Designing a minibinder against a DUF4142 domain-containing protein

A lone lysine stands out in this site, the only positively charged residue among several acids, small polar side chains and nonpolar patches. The site is mostly helical and belongs to a DUF4142 domain-containing protein from Hyphomicrobiales. All structures and outcomes here are computed, and none is an experimental finding.

Target sequence: MKPIRLLAASALFGSIATFAWAQSQVMSGQDFAAAAASSDMFEIQSSQLALEKAQNDSVKEFAQMMIDDHTKASEELKAAAEKDGVTVPTEMDEKHKAQLEQLNSAPTESFDAAYVTAQQAAHEEGVTLMTSFAESGQEAALKAHAAKTAPIIQTHLEHVQKLQAPQ

Starting binder, 68 residues: LLELILAILKIQMRIVKRLIQIYKRRKKRAAGDGRRQRRYKRIIKQLYQIFGNLFIQAMRVENAIAAQ

Predicted complex (target, then binder):
């Protein structure tokens, strides 16, 4: 059976065996740390770009908060990972690299809207990541970091949802 | 190919997220019933385990699409 059909068949069956397999799978501390590190790097770098390119003062204020908060979160992630013996990648993943390139190439008149859209999507993903690992993670310091960070990311999501881009 | 797999994973994630919300409400309504509260807490933890796995798999597929 082709790999795509195998994955689709697993999804379609929704069987007790498929559910039991999914229950035995838990996000590893390494998967969490890689995802969180890539997200922090994206938030910092995309927000540095917004300080240069955004036209709306409220968008620039949000961007500064992202730099400050995600720099601190990145430092805390590294400390938690060290305690748990987990390696933290130093480079963004391919998805975040592509998203950063997209923002960098956005026309001036549409930059603010593109940034706010990207920030809303990234923070929806961030709340999911942090909440899931806070509930089910097995590495103690990384789990505590996820639990602390989740409400902060939720607050950021609420802020970005209220932003209006000039258009 | 990869886009179809990602769409399926996102549907599964939405379903699990709804189930988490349902069981959180059930747990709140079971205030004062310690046995039901512990059962619902266990179910919610299991649902977050499933959600985290789906999230990582979706992220891996998204990264594979971006690398093309």
């Amino acid at each position: 059976m082709k790999p795509i059909r195998l994955l689709a068949a697993s999804a379609l069956f929704g069987s007790i065996a498929t559910f039991a397999w999914a229950q035995s799978q838990v996000m590893s501390g390494q998967d969490f740390a890689a995802a969180a590190a890539s997200s922090d790097m994206f938030e910092i770098q995309s927000s540095q770009l917004a300080l240069e390119k955004a036209q709306n003062d409220s968008v620039k204020e949000f961007a500064q908060m992202m730099i400050d908060d995600h720099t601190k979160a990145s430092e805390e992630l590294k400390a938690a990972a060290e305690k748990d013996g987990v390696t933290v990648p130093t480079e963004m993943d391919e998805k975040h690299k592509a998203q950063l390139e997209q923002l960098n190439s956005a026309p001036t008149e549409s930059f603010d809207a593109a940034y706010v859209t990207a920030q809303q999507a990234a923070h929806e993903e961030g709340v999911t990541l942090m909440t899931s690992f806070a509930e089910s993670g097995q590495e103690a310091a990384l789990k505590a970091h996820a639990a602390k960070t989740a409400p902060i990311i939720q607050t950021h999501l609420e802020h970005v949802q209220k932003l209006q881009a000039p258009q | 190919l990869l886009e179809l797999i990602l769409a399926i994973l996102k549907i599964q994630m939405r379903i699990v997220k709804r189930l988490i919300q349902i069981y959180k409400r059930r747990k709140k309504r079971a205030a004062g019933d310690g046995r039901r509260q512990r059962r619902y807490k266990r179910i919610i933890k299991q649902l977050y385990q499933i959600f985290g796995n789906l999230f990582i798999q979706a992220m891996r597929v998204e990264n594979a699409i971006a690398a093309q």

The binder uses its second helix to reach from the target's E135 and S136, past M27 and D31, to the lysine, K95. Each mutant is made from the incumbent, the best design so far, and compared with it. Every replacement is in the binder, in the second helix unless stated otherwise.

Mutant 1. The binder's N53 rests against Q25 in a target loop. What does N53V do? Result: The mutant outperforms the starting design in silico and becomes the incumbent. Valine keeps the contact with Q25 and adds the target's W21, A22 and V26. These nonpolar neighbours probably suit a compact hydrocarbon better than an amide.

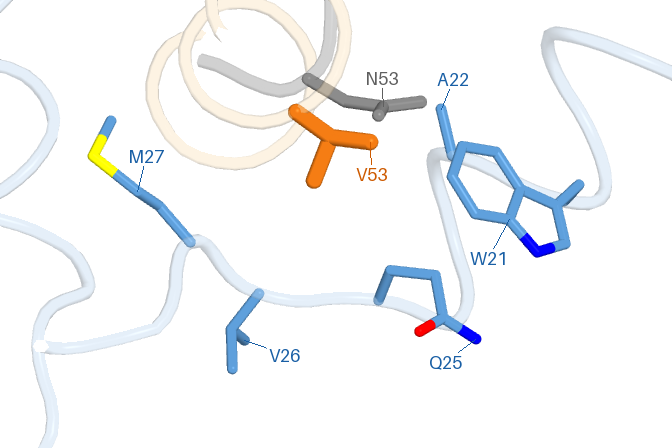
N53V beside target W21, A22, Q25, V26 and M27, with the old side chain gray, the new one orange and target residues blue, as in all close-ups. These views use one predicted model apiece and draw its polar contacts as dashes; the text follows the consensus of the predictions, so the two can differ.

Mutant 2. D33 lies in a binder loop and has no lasting contact with the target. Does D33N matter? Result: The two designs are about level in silico, and the incumbent stays. Asparagine makes no steady contact either, so this charge seems to matter little.

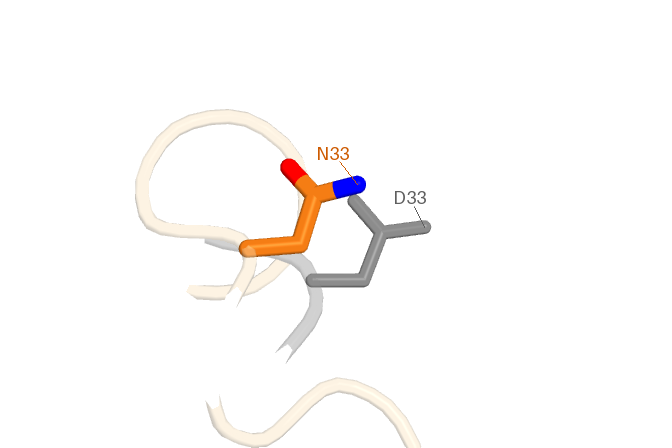
D33N, with no target residue near enough to draw.

Mutant 3. In the binder's first helix, I15 has no steady target contact and K17 grazes the target's T128; in the second, Q46 has no steady partner. How do I15Q, K17N and Q46F fare together? Result: They underperform by a wide margin in silico. F46 reaches the target's Q23, while Q15 and N17 hold no contact. Elsewhere the binder's K45, I50 and Q57 lose the target's E135, F19 and W21, respectively. The binder may have shifted, but no single replacement can be blamed.

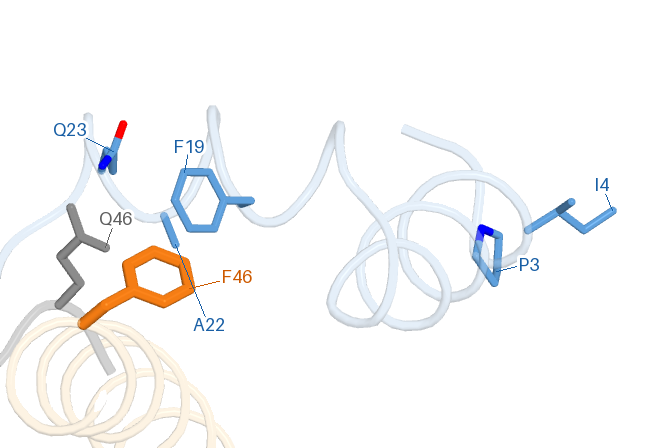
Q46F with target P3, I4, F19, A22 and Q23.

Mutant 4. The binder's I56 lies against the target's M27 and D31. What follows from I56Q? Result: The mutant underperforms severely in silico, and the model cannot place it reliably on the target. Isoleucine's nonpolar fit against the methionine is probably something a polar amide cannot reproduce.

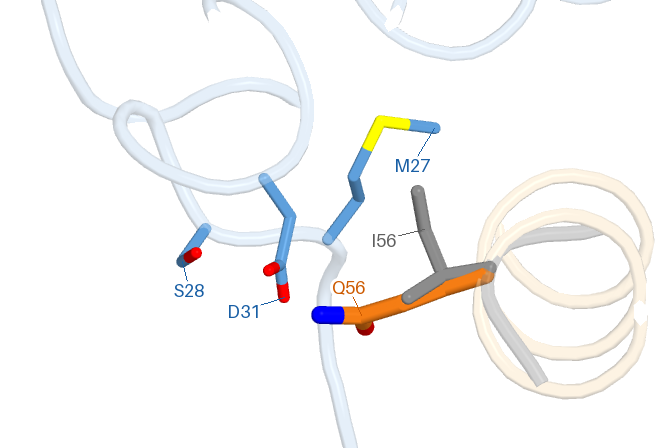
I56Q overlaid on the incumbent's pose, with target M27, S28 and D31.

Mutant 5. The binder's F55 contacts target E125 and L129, and Q57 contacts W21. N63 touches and hydrogen-bonds to target D93, and also bonds to the backbone of E94 and K95. What of F55L, Q57N and N63F? Result: In silico the trio greatly underperforms, leaving no trustworthy bound arrangement. Two side chains shrink and a hydrogen-bonding one becomes a bulky ring, but their effects cannot be separated.

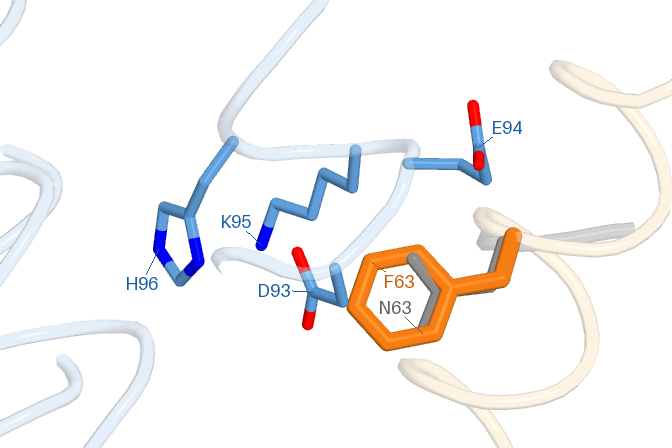
N63F overlaid on the incumbent's pose, with target D93, E94, K95 and H96.

Mutant 6. The binder's N63 again starts with its hydrogen bonds to target D93 and the backbone of E94 and K95. How does N63T compare? Result: It underperforms heavily in silico, and its placement is uncertain. Threonine can form hydrogen bonds too, so polarity alone is evidently not enough; its short reach may be the difficulty.

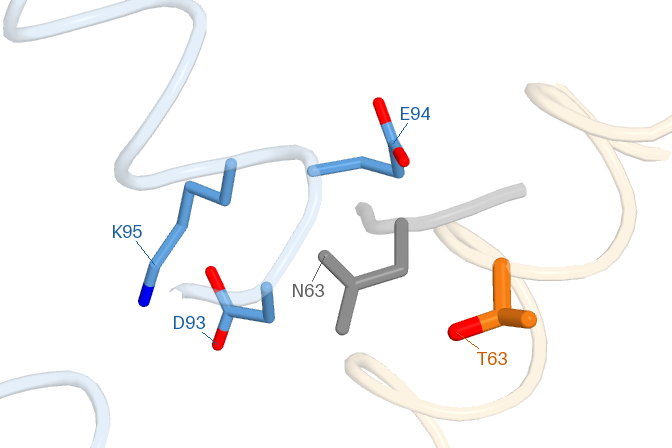
N63T with target D93, E94 and K95.

Mutant 7. L19, in the binder's first helix, has no steady target contact. K45 touches target E135, and I50 touches target F19 and Q23. What comes of L19Y, K45Y and I50T? Result: The combination underperforms in silico. Y19 finds no partner and Y45 meets target E135 and S136, but T50 only brushes Q23. The binder's Q49 also loses a hydrogen bond to the Q23 backbone. Giving up the nonpolar contact with F19 is a plausible cost, though it is not tested alone.

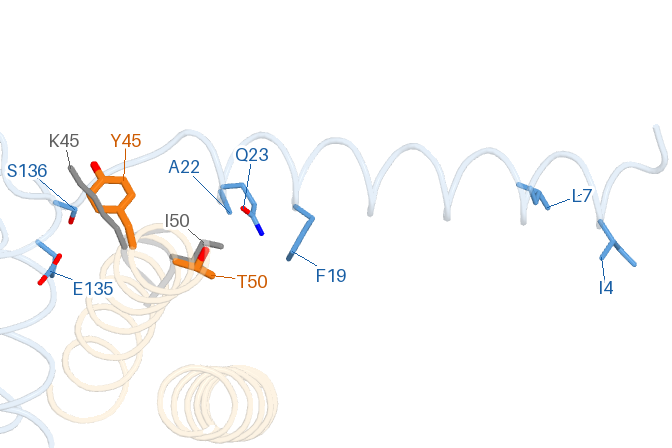
I50T and K45Y with target I4, L7, F19, A22, Q23, E135 and S136.

Mutant 8. The binder's Q49 hydrogen-bonds to the backbone of target Q23 and Q25 and touches V26 and S136. What is the effect of Q49F? Result: The mutant underperforms drastically in silico, with no dependable position on the target. A phenyl ring cannot make those hydrogen bonds and may also be too bulky here.

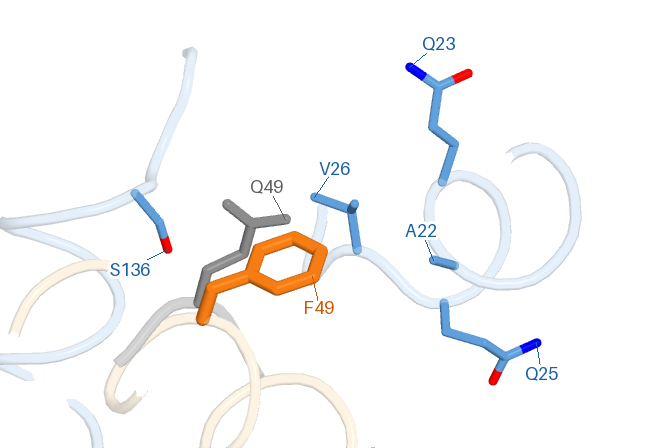
Q49F with target A22, Q23, Q25, V26 and S136.

Mutant 9. The binder's I56 covers target M27 and D31, R60 forms a salt bridge with D31, and A67 skims E94. How do I56V, R60T and A67E perform? Result: Together they underperform badly in silico, and no convincing complex emerges. Less bulk against M27, removal of the salt bridge and a new acid near E94 could each contribute.

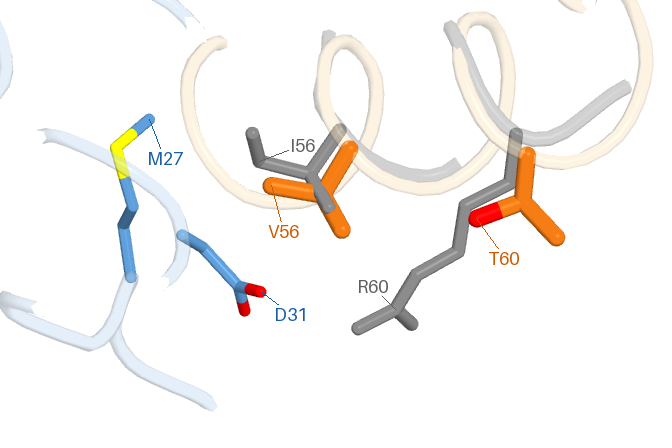
I56V and R60T with target M27 and D31.

Mutant 10. The binder's M59 sits against the target's A35. What does M59L bring? Result: This mutant outperforms the incumbent in silico and takes its place. Leucine touches target A35, D93 and K95 only lightly, while the binder's F55 gains contact with target T128. A shorter side chain may let the helix settle differently, although the light contacts at position 59 do not themselves explain the gain.

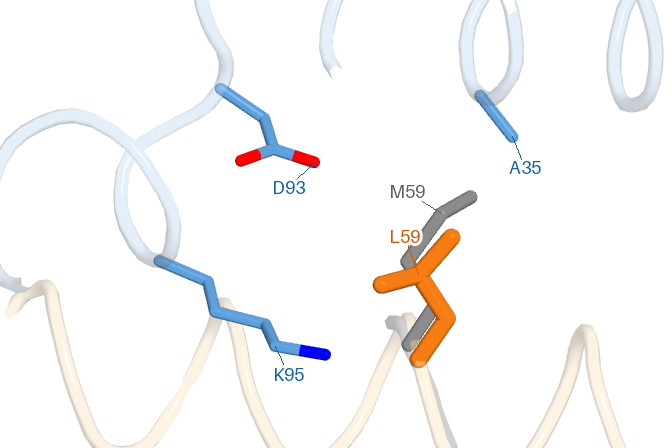
M59L with target A35, D93 and K95.

Mutant 11. The binder's loop residue D33 and helical Q46 have no steady partners, and F51 rests on target T128. What happens with D33N, Q46E and F51L? Result: The mutant outperforms by a large margin in silico, and all three replacements pass into the new incumbent. N33 remains free, E46 grazes target Q23, and L51 keeps T128. The binder's K17 now touches and hydrogen-bonds to T128 as well, perhaps because leucine leaves more room. D33N makes little difference alone in mutant 2, which points toward the other two without singling out either.

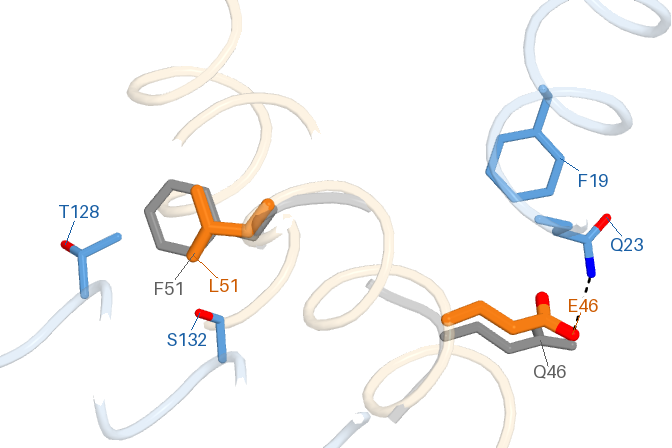
F51L and Q46E with target F19, Q23, T128 and S132.

Mutant 12. K17, in the binder's first helix, has that contact and hydrogen bond with target T128. How does K17T fare? Result: It roughly ties in silico, so K17 is retained. Threonine holds no target contact, which suggests that the lysine's bond is dispensable and is unlikely to explain the previous gain.

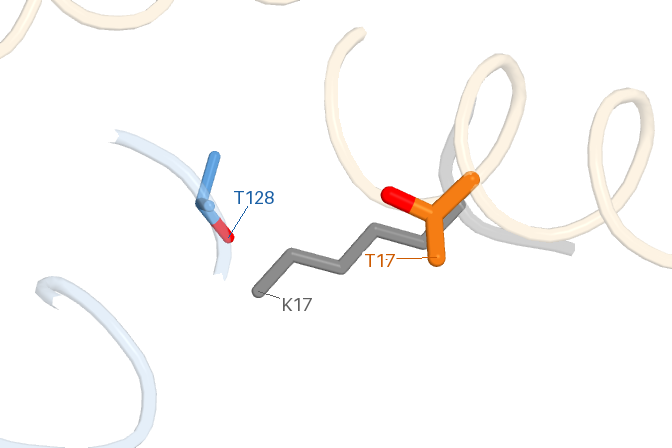
K17T with target T128.

Mutant 13. The binder's F55 spans target E125, T128 and L129. What does F55I change? Result: The replacement underperforms in silico. Isoleucine keeps T128 and L129 but misses E125. The binder's Q49 also loses its bond to the target's Q23 backbone, and L59 loses target A35. The broad ring probably covers this face better and helps seat the whole helix.

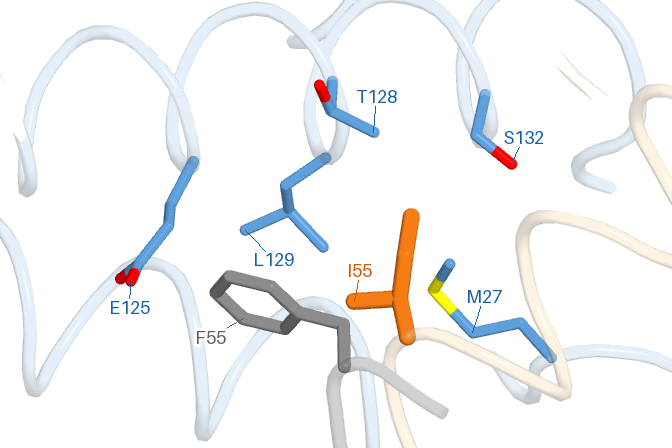
F55I with target M27, E125, T128, L129 and S132.

Mutant 14. The binder's N63 touches target D93 and hydrogen-bonds to the backbone of E94 and K95. What about N63I? Result: In silico it performs about as well as the incumbent, which stays. Isoleucine keeps the D93 contact without the hydrogen bonds, so those are apparently not essential. It may offer packing that the smaller threonine of mutant 6 cannot, but the incumbent has changed since then, and the contacts leave the difference unresolved.

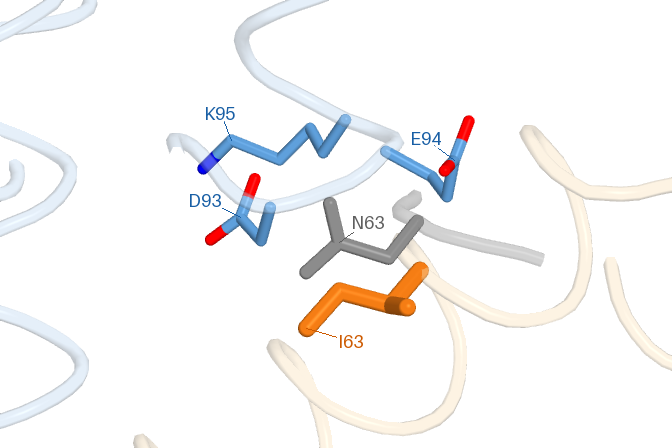
N63I with target D93, E94 and K95.

Mutant 15. In the incumbent, L59 contacts the target's A35. How does L59N compare? Result: Neither design pulls ahead in silico, and leucine remains. Asparagine trades A35 for a hydrogen bond to target K95, and the binder's N63 gains one to target D93. Polar contacts seem able to offset the lost packing. Leucine and asparagine are similar in shape and shorter than methionine, so size may count for more than polarity here.

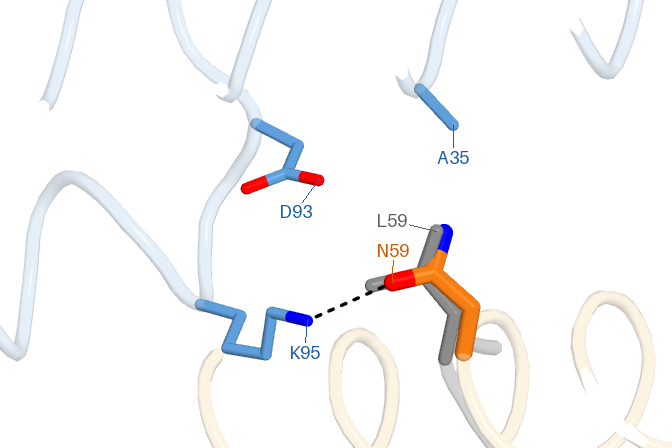
L59N with target A35, D93 and K95.

Mutant 16. The binder's Y48 lies across target T131, S132 and E135. Q49 bonds to the backbone of target Q23 and Q25 and touches V26 and S136, while L51 contacts T128. What do Y48F, Q49D and L51A do? Result: The set underperforms in silico. F48 loses S132, and A51 leaves T128 and barely reaches S132. D49 keeps V26 and hydrogen-bonds to S136, partly through backbone, but drops the bonds to Q23 and Q25. All three side chains are smaller, and the cost may be shared.

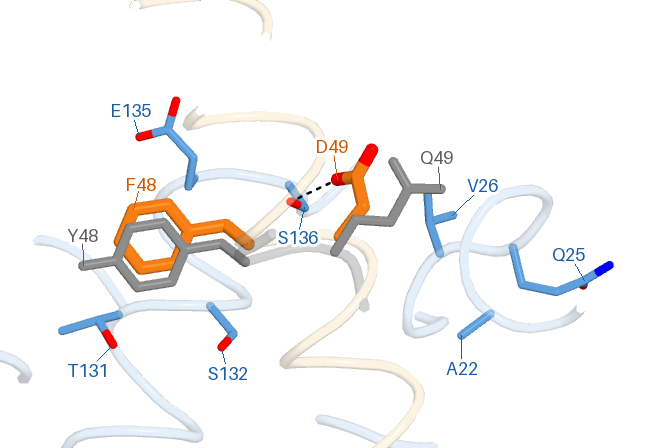
Q49D and Y48F with target A22, Q25, V26, T131, S132, E135 and S136.

Mutant 17. The binder's K45 brushes target E135, V53 nestles against Q25 and V26, and A66 meets E94. What follows from K45E, V53M and A66K? Result: In silico the mutant underperforms sharply, and its bound position cannot be trusted. Repulsion near E135, or crowding by either longer side chain at 53 and 66, could be responsible; none is isolated.

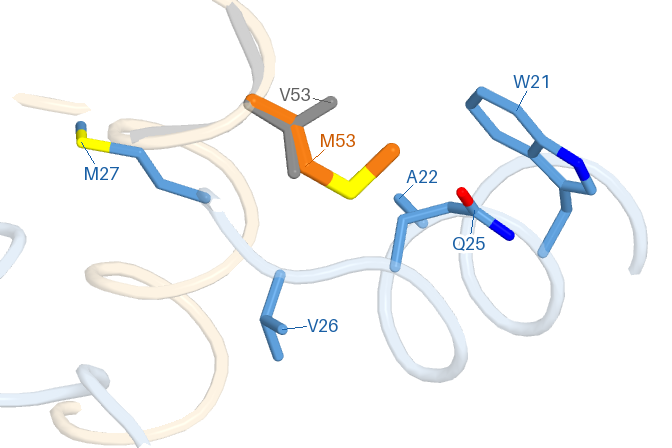
V53M overlaid on the incumbent's pose, with target W21, A22, Q25, V26 and M27.

Mutant 18. The binder's Y48 covers target T131, S132 and E135. How does Y48K perform? Result: Lysine underperforms tyrosine in silico. It forms a salt bridge with E135 but gives up T131 and S132. Elsewhere the binder's K17 loses target T128, and N63 gains a hydrogen bond to target D93. An exposed charge pair probably does not repay the loss of the ring's broad contact.

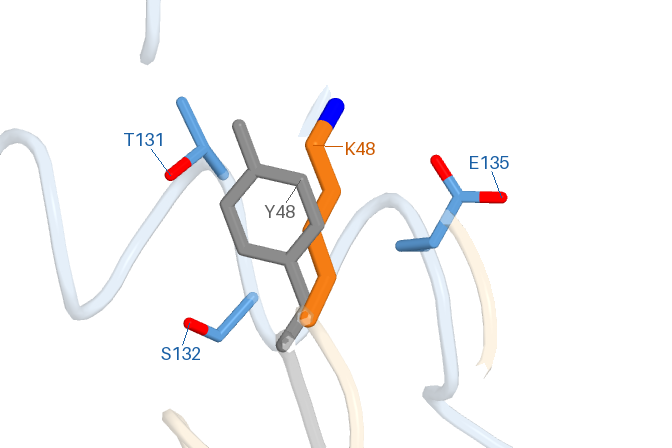
Y48K with target T131, S132 and E135.

Mutant 19. The binder's E62 touches target K95 and forms a salt bridge with it, but also lies near the like-charged E125. What does E62Q do? Result: The outcome is about even in silico, and the incumbent stands. Glutamine still touches K95, as the binder's L59 now does too. Losing an attraction and a repulsion together may roughly cancel.

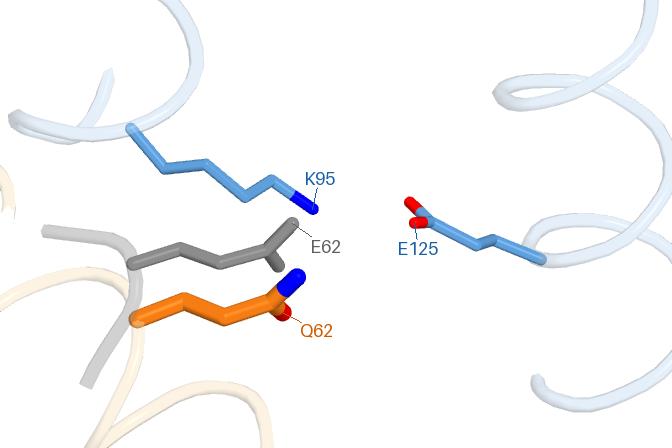
E62Q with target K95 and E125.

The best design overall is mutant 11, which carries D33N, Q46E, F51L, N53V and M59L. It far outperforms the starting binder in silico, and its interface is modelled with confidence.

Final binder: LLELILAILKIQMRIVKRLIQIYKRRKKRAAGNGRRQRRYKRIIKELYQILGVLFIQALRVENAIAAQ

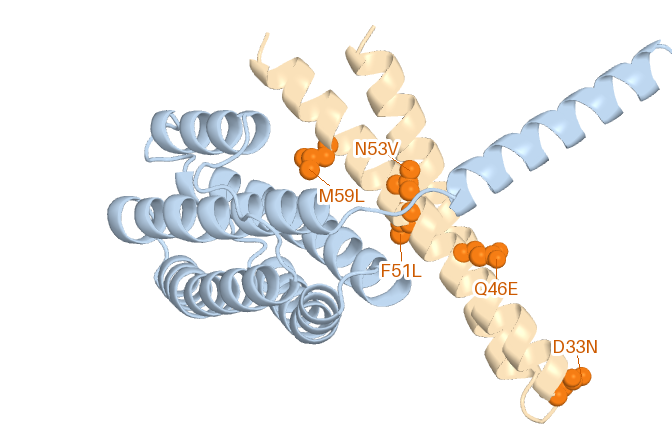
The whole final complex, with the target pale blue, the binder pale orange and side chains that differ from the start as orange spheres.

For this target, the predictions favor a helix with well-fitted nonpolar side chains: isoleucine at binder position 56 against target M27, a compact valine at 53 beside Q25 and V26, and phenylalanine at 55 across E125, T128 and L129. They also favor tyrosine at 48 over target T131, S132 and E135, and glutamine at 49 to bond to the backbone of Q23 and Q25. The binder's I50 on target F19, L51 on T128, R60 paired with D31, and E46 belong to the best design, but their support comes only from combined replacements.

There is more freedom toward the target's K95. Binder position 59 does well with leucine or asparagine, 62 with glutamate or glutamine, and 63 with asparagine or isoleucine. Neither K17 nor the charge at 33 appears necessary. The predictions argue against glutamine at 56, phenylalanine at 49, threonine at 63, and trading the rings at 48 and 55 for lysine and isoleucine, even where the trade creates a salt bridge.